# Fitting a minibinder to a bacterial four helix bundle protein

The site on this bacterial four helix bundle protein mixes aromatic and aliphatic side chains with acidic and basic ones. A binder has to cover greasy surface while leaving polar groups either a partner or access to water. Here a 65-residue minibinder meets that problem.

The target sequence: MPGNAVLYKSFQFAVRIVKLSQHLVKNKKEFVLSKQLLRSGTSIGANVNEAQSAQSHADFIAKMAIASKEARETHYWLLLLCETDYLNSNDSHVLSLLEQSEELIKLIVAIVKSAQQNQTK

The starting binder: SEKEKDKEELLKYAEELYERMKKRGSRLPKEFSLEEHKKILENAFDSEDEEGRKAKVELFKNFLK

This is the structural model for those sequences.
Amino acid sequence: MPGNAVLYKSFQFAVRIVKLSQHLVKNKKEFVLSKQLLRSGTSIGANVNEAQSAQSHADFIAKMAIASKEARETHYWLLLLCETDYLNSNDSHVLSLLEQSEELIKLIVAIVKSAQQNQTK
Amino acid sequence: SEKEKDKEELLKYAEELYERMKKRGSRLPKEFSLEEHKKILENAFDSEDEEGRKAKVELFKNFLK
Repeated sequence: MPGNAVLYKSFQFAVRIVKLSQHLVKNKKEFVLSKQLLRSGTSIGANVNEAQSAQSHADFIAKMAIASKEARETHYWLLLLCETDYLNSNDSHVLSLLEQSEELIKLIVAIVKSAQQNQTK
Repeated sequence: SEKEKDKEELLKYAEELYERMKKRGSRLPKEFSLEEHKKILENAFDSEDEEGRKAKVELFKNFLK
């Protein structure tokens, strides 16, 4: 676990996103944004996991770049759900998810930048 | 086409929503541009069937009223 921080963090985040999506559908009857949130939120960890068995340095960068895109998109859906009042931005669980998505973005971007520097030099 | 008209309508609402999110003091990264905002919505829109596309347009339209 310690050597795979992004893998662990992205999986934990995906579990929380699944639960939030279920809450939105069941308790808020929200079916449009919740679908988008679920897809993008679970795709982060899926791409990070695929990167663990990448067949080349370029493949690793590509998978992690996709994970970065999905993390940014997921953060956007969370913000939009707050803006449309389906989520309360003052709720500690919502704030925690926002913080987790922000952390994942920073972590994945740093990994991609480091890998790109090693590839081109 | 009706898809392209709906997309243009959605993206017009996207600008207003982006400004509201900035004004509300949401957790938008400083580097998160209007272009990125529109790109996320455009990609999500393009990946949907007609029902999903119209639902998105209606959701944003009603929120901005």

All structures and binding effects described here are computed, and none is measured. Each design edits the parent sequence, meaning the best binder so far, and is compared with it.

## Around target Glu83 and Tyr76

Binder Leu17 rests on target Leu80, binder Arg24 pairs with target Glu83 and Asp85, and binder Leu28 touches target Leu79. Do Leu17 to Tyr, Arg24 to Met and Leu28 to Lys together improve binding?

Yes, an improvement is predicted, and this becomes the parent sequence. Tyr17 grazes target Leu80, Glu83 and Thr84, Met24 has no lasting contact, and Lys28 hydrogen-bonds to target Tyr76. Binder Ser26 and Glu31 also gain hydrogen bonds, which may offset the lost salt bridges. No single edit can take the credit.

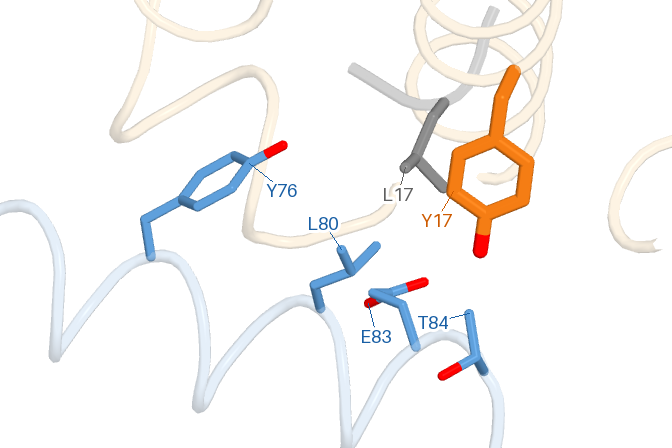
Leu17 to Tyr, with the old side chain gray, the new one orange, and target Tyr76, Leu80, Glu83 and Thr84 blue. Dashes in these pictures mark polar contacts in a single prediction; only those that persist from model to model count as bonds in the text.

Binder Glu36 forms a salt bridge with target Arg72, while binder His37 lies against target Tyr76 and hydrogen-bonds to it. Could Glu36 to Thr and His37 to Leu cost the binder some grip?

Yes, the predicted grip loosens greatly, and no reliable binding arrangement emerges. Neither replacement can reproduce the old polar interaction, so either loss could be responsible.

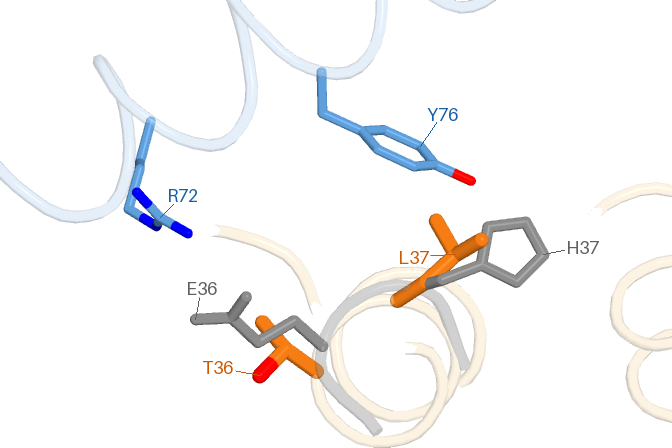
His37 to Leu and Glu36 to Thr, overlaid on the parent pose near target Arg72 and Tyr76.

Binder Arg27 pairs with target Glu102, binder Glu48 engages target Lys35 and Gln36, and binder Leu59 covers target Val32 and Leu33. Would Arg27 to Lys, Glu48 to Ala and Leu59 to Tyr compromise the hold?

Yes, severely in the prediction, which leaves the binder's placement uncertain. Lysine preserves the positive charge, so the deleted carboxylate and the bulky tyrosine are the likelier causes.

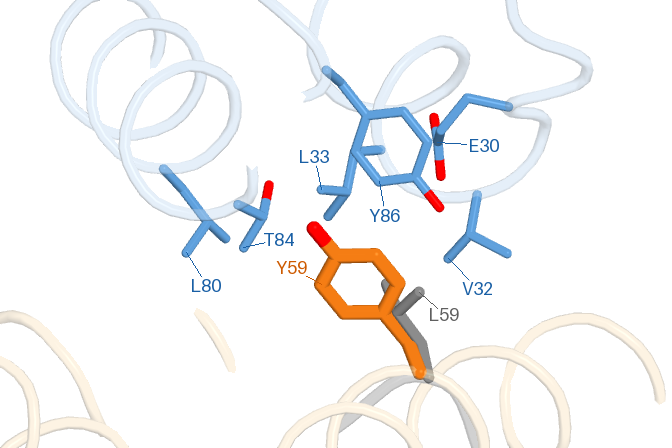
Leu59 to Tyr, overlaid on the parent pose near target Val32, Leu33 and Tyr86.

Met24, in the binder's first helix, has no steady partner. Does Met24 to Arg make it bind better?

Yes, predicted binding rises sharply, and the edit joins the parent sequence. The restored arginine forms a salt bridge with target Glu83 and a hydrogen bond to its backbone. A positive side chain probably suits this acidic spot better than neutral methionine.

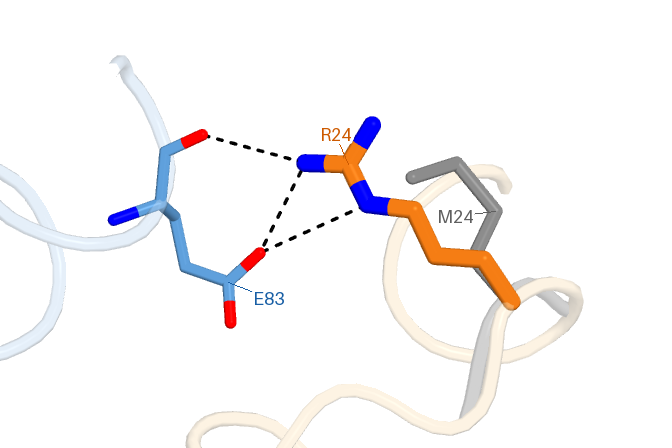
Met24 to Arg beside target Glu83.

Phe32, in a binder loop, nestles among target Arg72, His75, Tyr76 and Leu79, and binder Lys56 leans on target Gln36. Do Phe32 to Leu and Lys56 to Arg leave binding intact?

No, they badly impair predicted binding, and the complex cannot be modelled with confidence. Leucine may fail to fill the ring's space, though the arginine could also contribute.

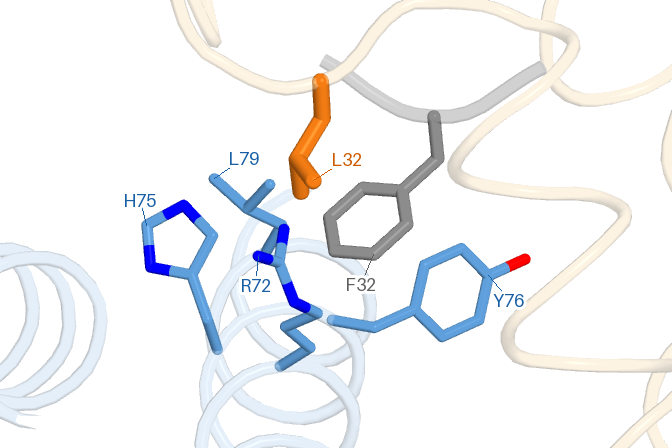
Phe32 to Leu among target Arg72, His75, Tyr76 and Leu79.

Binder Glu9 makes no stable target contact, while Lys28, in the binder's second helix, now rests on target Tyr76 and Leu79. Are Glu9 to Lys and Lys28 to Leu an improvement?

Yes, computed binding improves, and both edits enter the parent sequence. Leu28 touches target Leu80 as well as Tyr76 and Leu79, plausibly a better hydrophobic match. Lys9 finds no partner either, but a longer-range charge effect cannot be excluded.

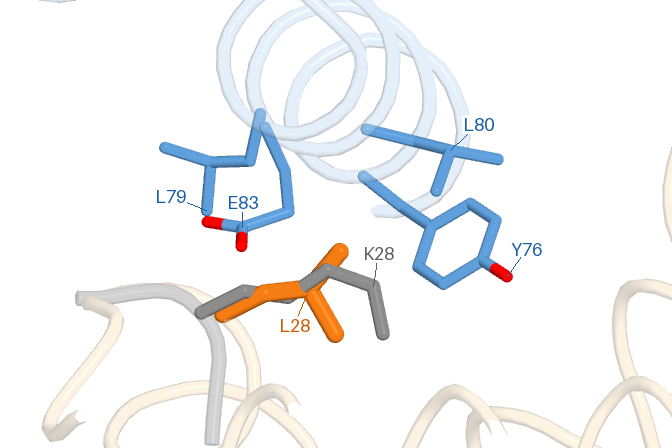
Lys28 to Leu near target Tyr76, Leu79, Leu80 and Glu83.

## The aliphatic patches at target Val32 and Leu79

Binder Tyr17 now lies against target Glu83 and Thr84, and binder Leu59 against target Val32 and Leu33. Could Tyr17 to Pro and Leu59 to Lys weaken the grip?

Yes, the modelled grip is far weaker, with no dependable pose. Proline may disrupt the first helix, and lysine would bring a charge onto nonpolar surface.

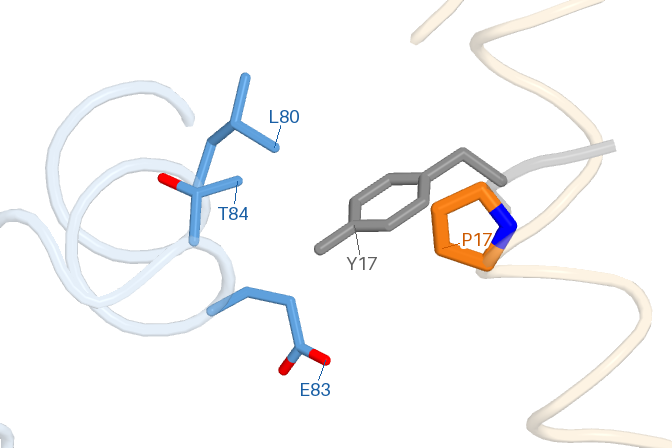
Tyr17 to Pro, overlaid on the parent pose near target Leu80, Glu83 and Thr84.

Would Leu59 to Gln alone, where the binder's fourth helix meets target Val32 and Leu33, compromise the hold?

Yes, the hold is expected to suffer greatly. Gln59 still touches both residues and adds a hydrogen bond to target Glu30, but binder Arg27 loses target Leu79 and Glu102, and binder Leu28 loses target Tyr76. The new bond apparently cannot repay the cost of setting a polar amide against greasy side chains.

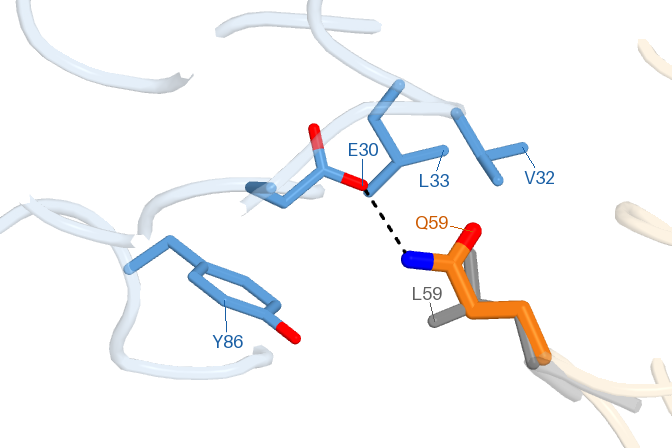
Leu59 to Gln near target Glu30, Val32, Leu33 and Tyr86.

Binder Leu28 spans target Tyr76, Leu79 and Leu80. Does Leu28 to Ser make for better binding?

No, predicted binding stays about the same, and the parent sequence is kept. Ser28 reaches only target Leu79, which suggests that leucine's broader packing contributes little and may not explain the earlier gain.

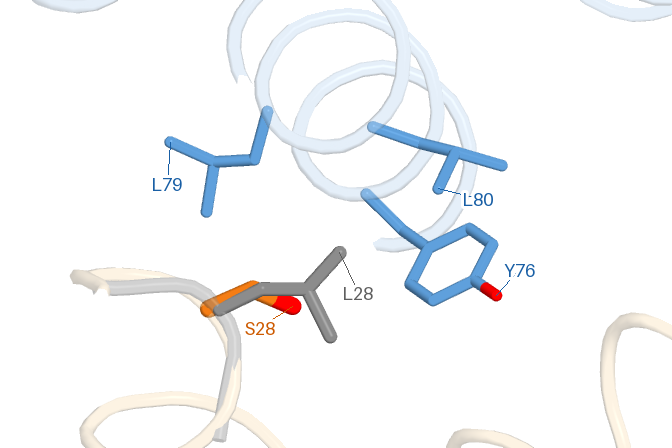
Leu28 to Ser near target Tyr76, Leu79 and Leu80.

## The aromatic pair, target Tyr76 and Trp77

Ile40, in the binder's third helix, sits against target Glu73, Tyr76 and Trp77, while binder Phe63 touches target Thr84. Do Ile40 to Tyr and Phe63 to His leave binding intact?

No, computed binding is heavily impaired, and no convincing pose remains. Tyrosine may crowd the target's rings, while histidine offers a smaller, more polar surface than phenylalanine.

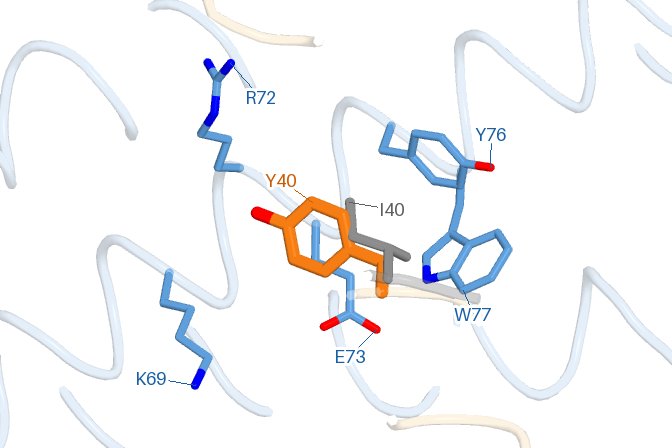
Ile40 to Tyr, overlaid on the parent pose near target Glu73, Tyr76 and Trp77.

Does Ile40 to Lys alone, at that same contact with target Glu73, Tyr76 and Trp77, represent an improvement?

No, a large regression is predicted, and the binder cannot be placed reliably. Lysine could in principle pair with target Glu73, but losing a branched hydrophobic group beside the rings probably costs much more.

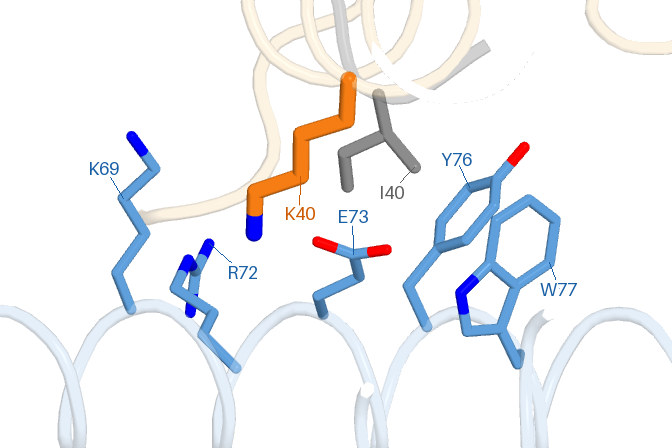
Ile40 to Lys, overlaid on the parent pose near target Glu73, Tyr76 and Trp77.

Binder Phe32 contacts target Arg72, His75, Tyr76 and Leu79. Could Phe32 to Trp cost some grip?

Yes, the predicted grip loosens drastically. Trp32 retains only target Tyr76, and binder Arg27 and Leu28 shed contacts too, including the salt bridge to target Glu102. The larger ring seems not to fit, so shape probably matters beyond aromatic character.

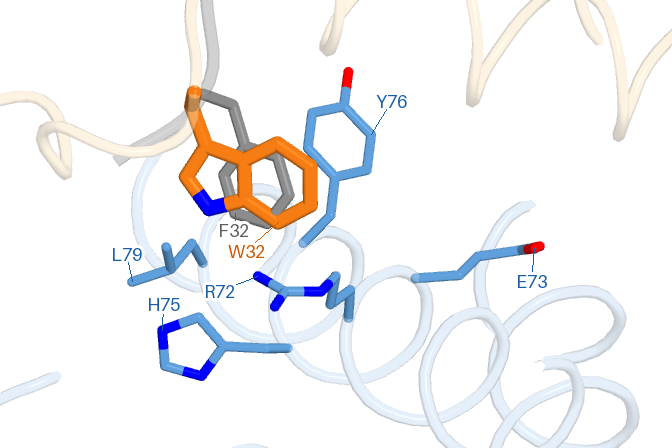
Phe32 to Trp among target Arg72, His75, Tyr76 and Leu79.

## Across the site, from target Gln36 to Glu83

Binder Tyr17 meets target Glu83 and Thr84, binder Ala44 meets target Trp77, and binder Leu59 meets target Val32 and Leu33. Would Tyr17 to Glu, Ala44 to Leu and Leu59 to Arg compromise the hold?

Yes, the modelled hold is far poorer, and the pose is unresolved. Each edit is a plausible cause: glutamate faces another acid, leucine adds bulk against tryptophan, and arginine puts charge on a hydrophobic patch.

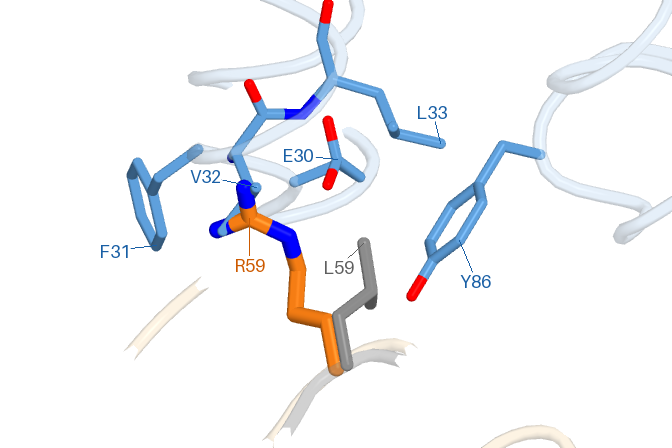
Leu59 to Arg, overlaid on the parent pose near target Glu30, Val32 and Leu33.

Ser26, in a binder loop, hydrogen-bonds to target Glu83, and binder Ala44 abuts target Trp77. Do Ser26 to Lys and Ala44 to Ser strengthen binding?

No, binding is predicted to be about equal, so neither edit is kept. Lys26 lies against target Glu83, and Ser44, probably small enough to fit, still touches target Trp77. Binder Arg24 loses its salt bridge, hinting that positive charge nearby may matter more than that exact pairing.

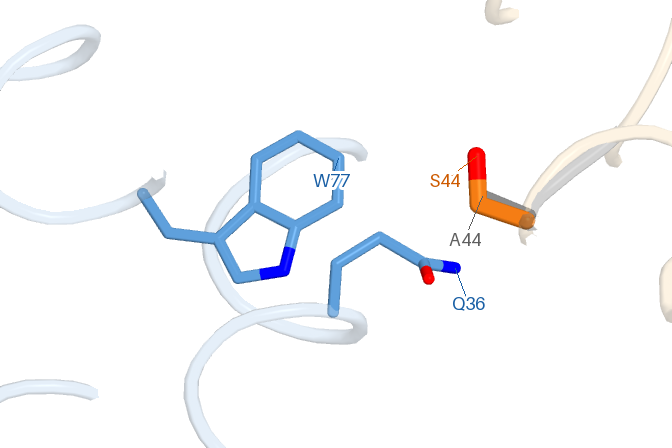
Ala44 to Ser near target Gln36 and Trp77.

Binder Leu28 covers target Tyr76, Leu79 and Leu80, binder Glu36 pairs with target Arg72, and binder Phe63 rests on target Thr84. Do Leu28 to Met, Glu36 to Lys and Phe63 to Ser leave binding intact?

No, predicted binding falls steeply, without a trustworthy pose. Since binder position 28 tolerates serine, suspicion falls mainly on the charge reversal facing target Arg72 and the loss of the phenyl ring.

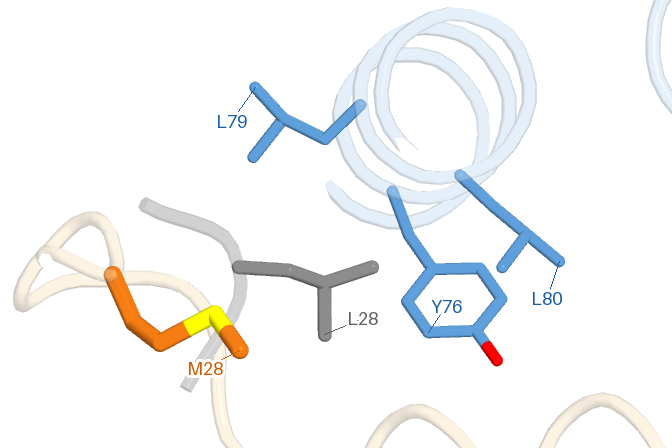
Leu28 to Met, overlaid on the parent pose near target Tyr76, Leu79 and Leu80.

With binder Tyr17 on target Glu83 and Thr84, and binder Leu59 on target Val32 and Leu33, are Tyr17 to Leu and Leu59 to Met an improvement?

No, the computed result is a large regression. Leu17 only brushes target Leu80 and Glu83, while Met59 keeps both partners. Thinner packing in the first helix or methionine's flexibility could be responsible, but the contacts hardly explain so large a drop.

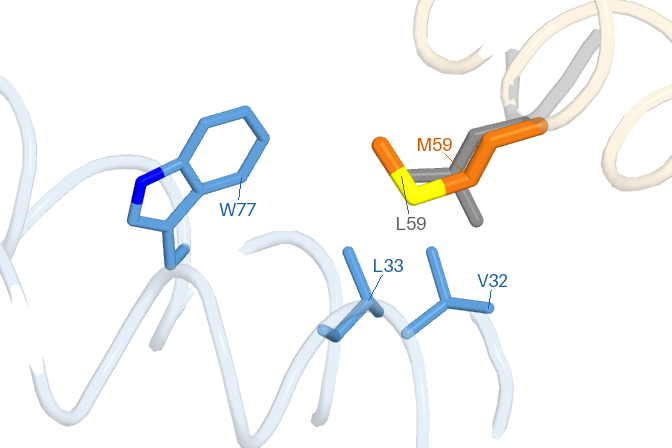
Leu59 to Met near target Val32, Leu33 and Trp77, with the parent overlaid on the new pose.

Could Leu28 to Thr, replacing the binder's contact with target Tyr76, Leu79 and Leu80, cost some grip?

No, the predicted grip stays much as before, and the parent sequence stands. Thr28 touches target Tyr76 and hydrogen-bonds to target Glu83, whose backbone also accepts a bond from binder Arg24. This position apparently accommodates polar and nonpolar side chains alike.

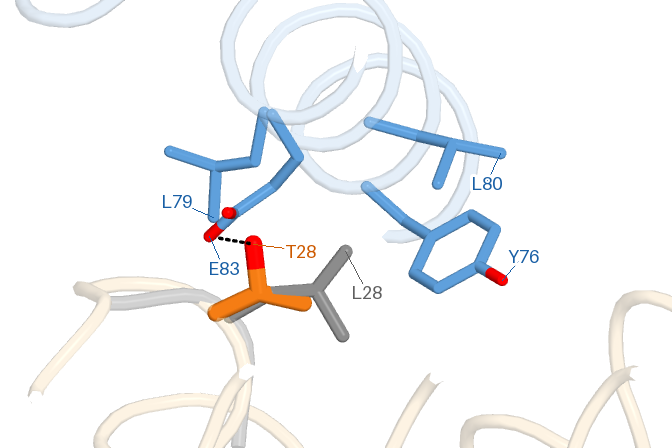
Leu28 to Thr near target Tyr76, Leu79, Leu80 and Glu83.

Binder Ser26 hydrogen-bonds to target Glu83, binder Leu41 leans on target Trp77, and binder Glu48 engages target Lys35 and Gln36. Would Ser26 to Val, Leu41 to Phe and Glu48 to His compromise the hold?

Yes, a much weaker hold is predicted, with no clear placement. Valine lacks the hydroxyl, histidine lacks the negative charge, and phenylalanine may crowd the tryptophan, but their effects cannot be separated.

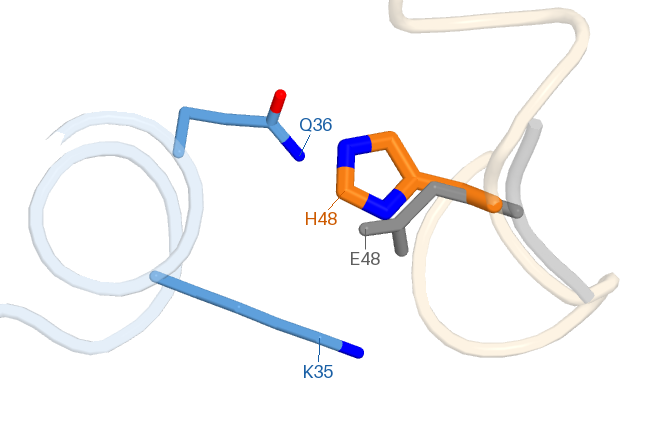
Glu48 to His, overlaid on the parent pose near target Lys35 and Gln36.

## The whole interface

The best design overall is the parent sequence established by Glu9 to Lys and Lys28 to Leu: SEKEKDKEKLLKYAEEYYERMKKRGSRLPKEFSLEEHKKILENAFDSEDEEGRKAKVELFKNFLK

With binder Arg24 and Leu28 restored, it differs from the start only by Glu9 to Lys and Leu17 to Tyr. It is predicted to bind far better, and its interface is modelled with confidence.

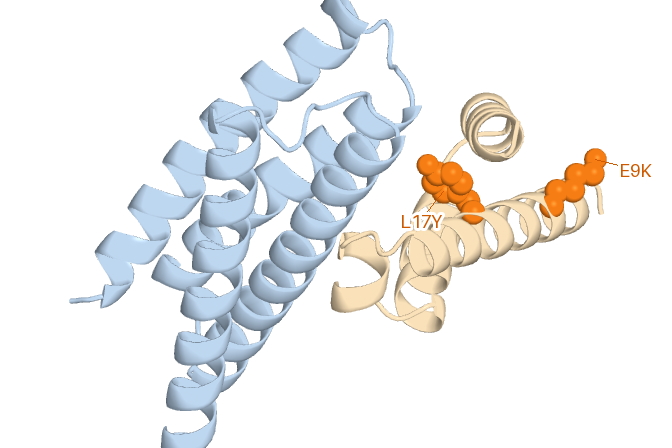
The final complex, with the target pale blue, the binder pale orange, and side chains that differ from the start as orange spheres.

The predictions favor closely fitted hydrophobic side chains at three binder positions: Phe32 against target Arg72, His75, Tyr76 and Leu79, Ile40 beside target Tyr76 and Trp77, and Leu59 on target Val32 and Leu33. They also favor binder Arg24 near target Glu83. A single edit supports each of these choices.

Combined edits suggest, less firmly, keeping binder Tyr17 and Phe63 as aromatic cover for target Thr84, binder His37 on target Tyr76, binder Leu41 on target Trp77, and the binder acids Glu36 and Glu48 opposite target Arg72 and Lys35. Binder position 28 accepts leucine, serine or threonine, and Lys26 with Ser44 is tolerated.

For the binder, the predictions argue against enlarging the ring at position 32, placing lysine at 40, or trading hydrophobic packing at 59 for a polar group, even one that gains a hydrogen bond.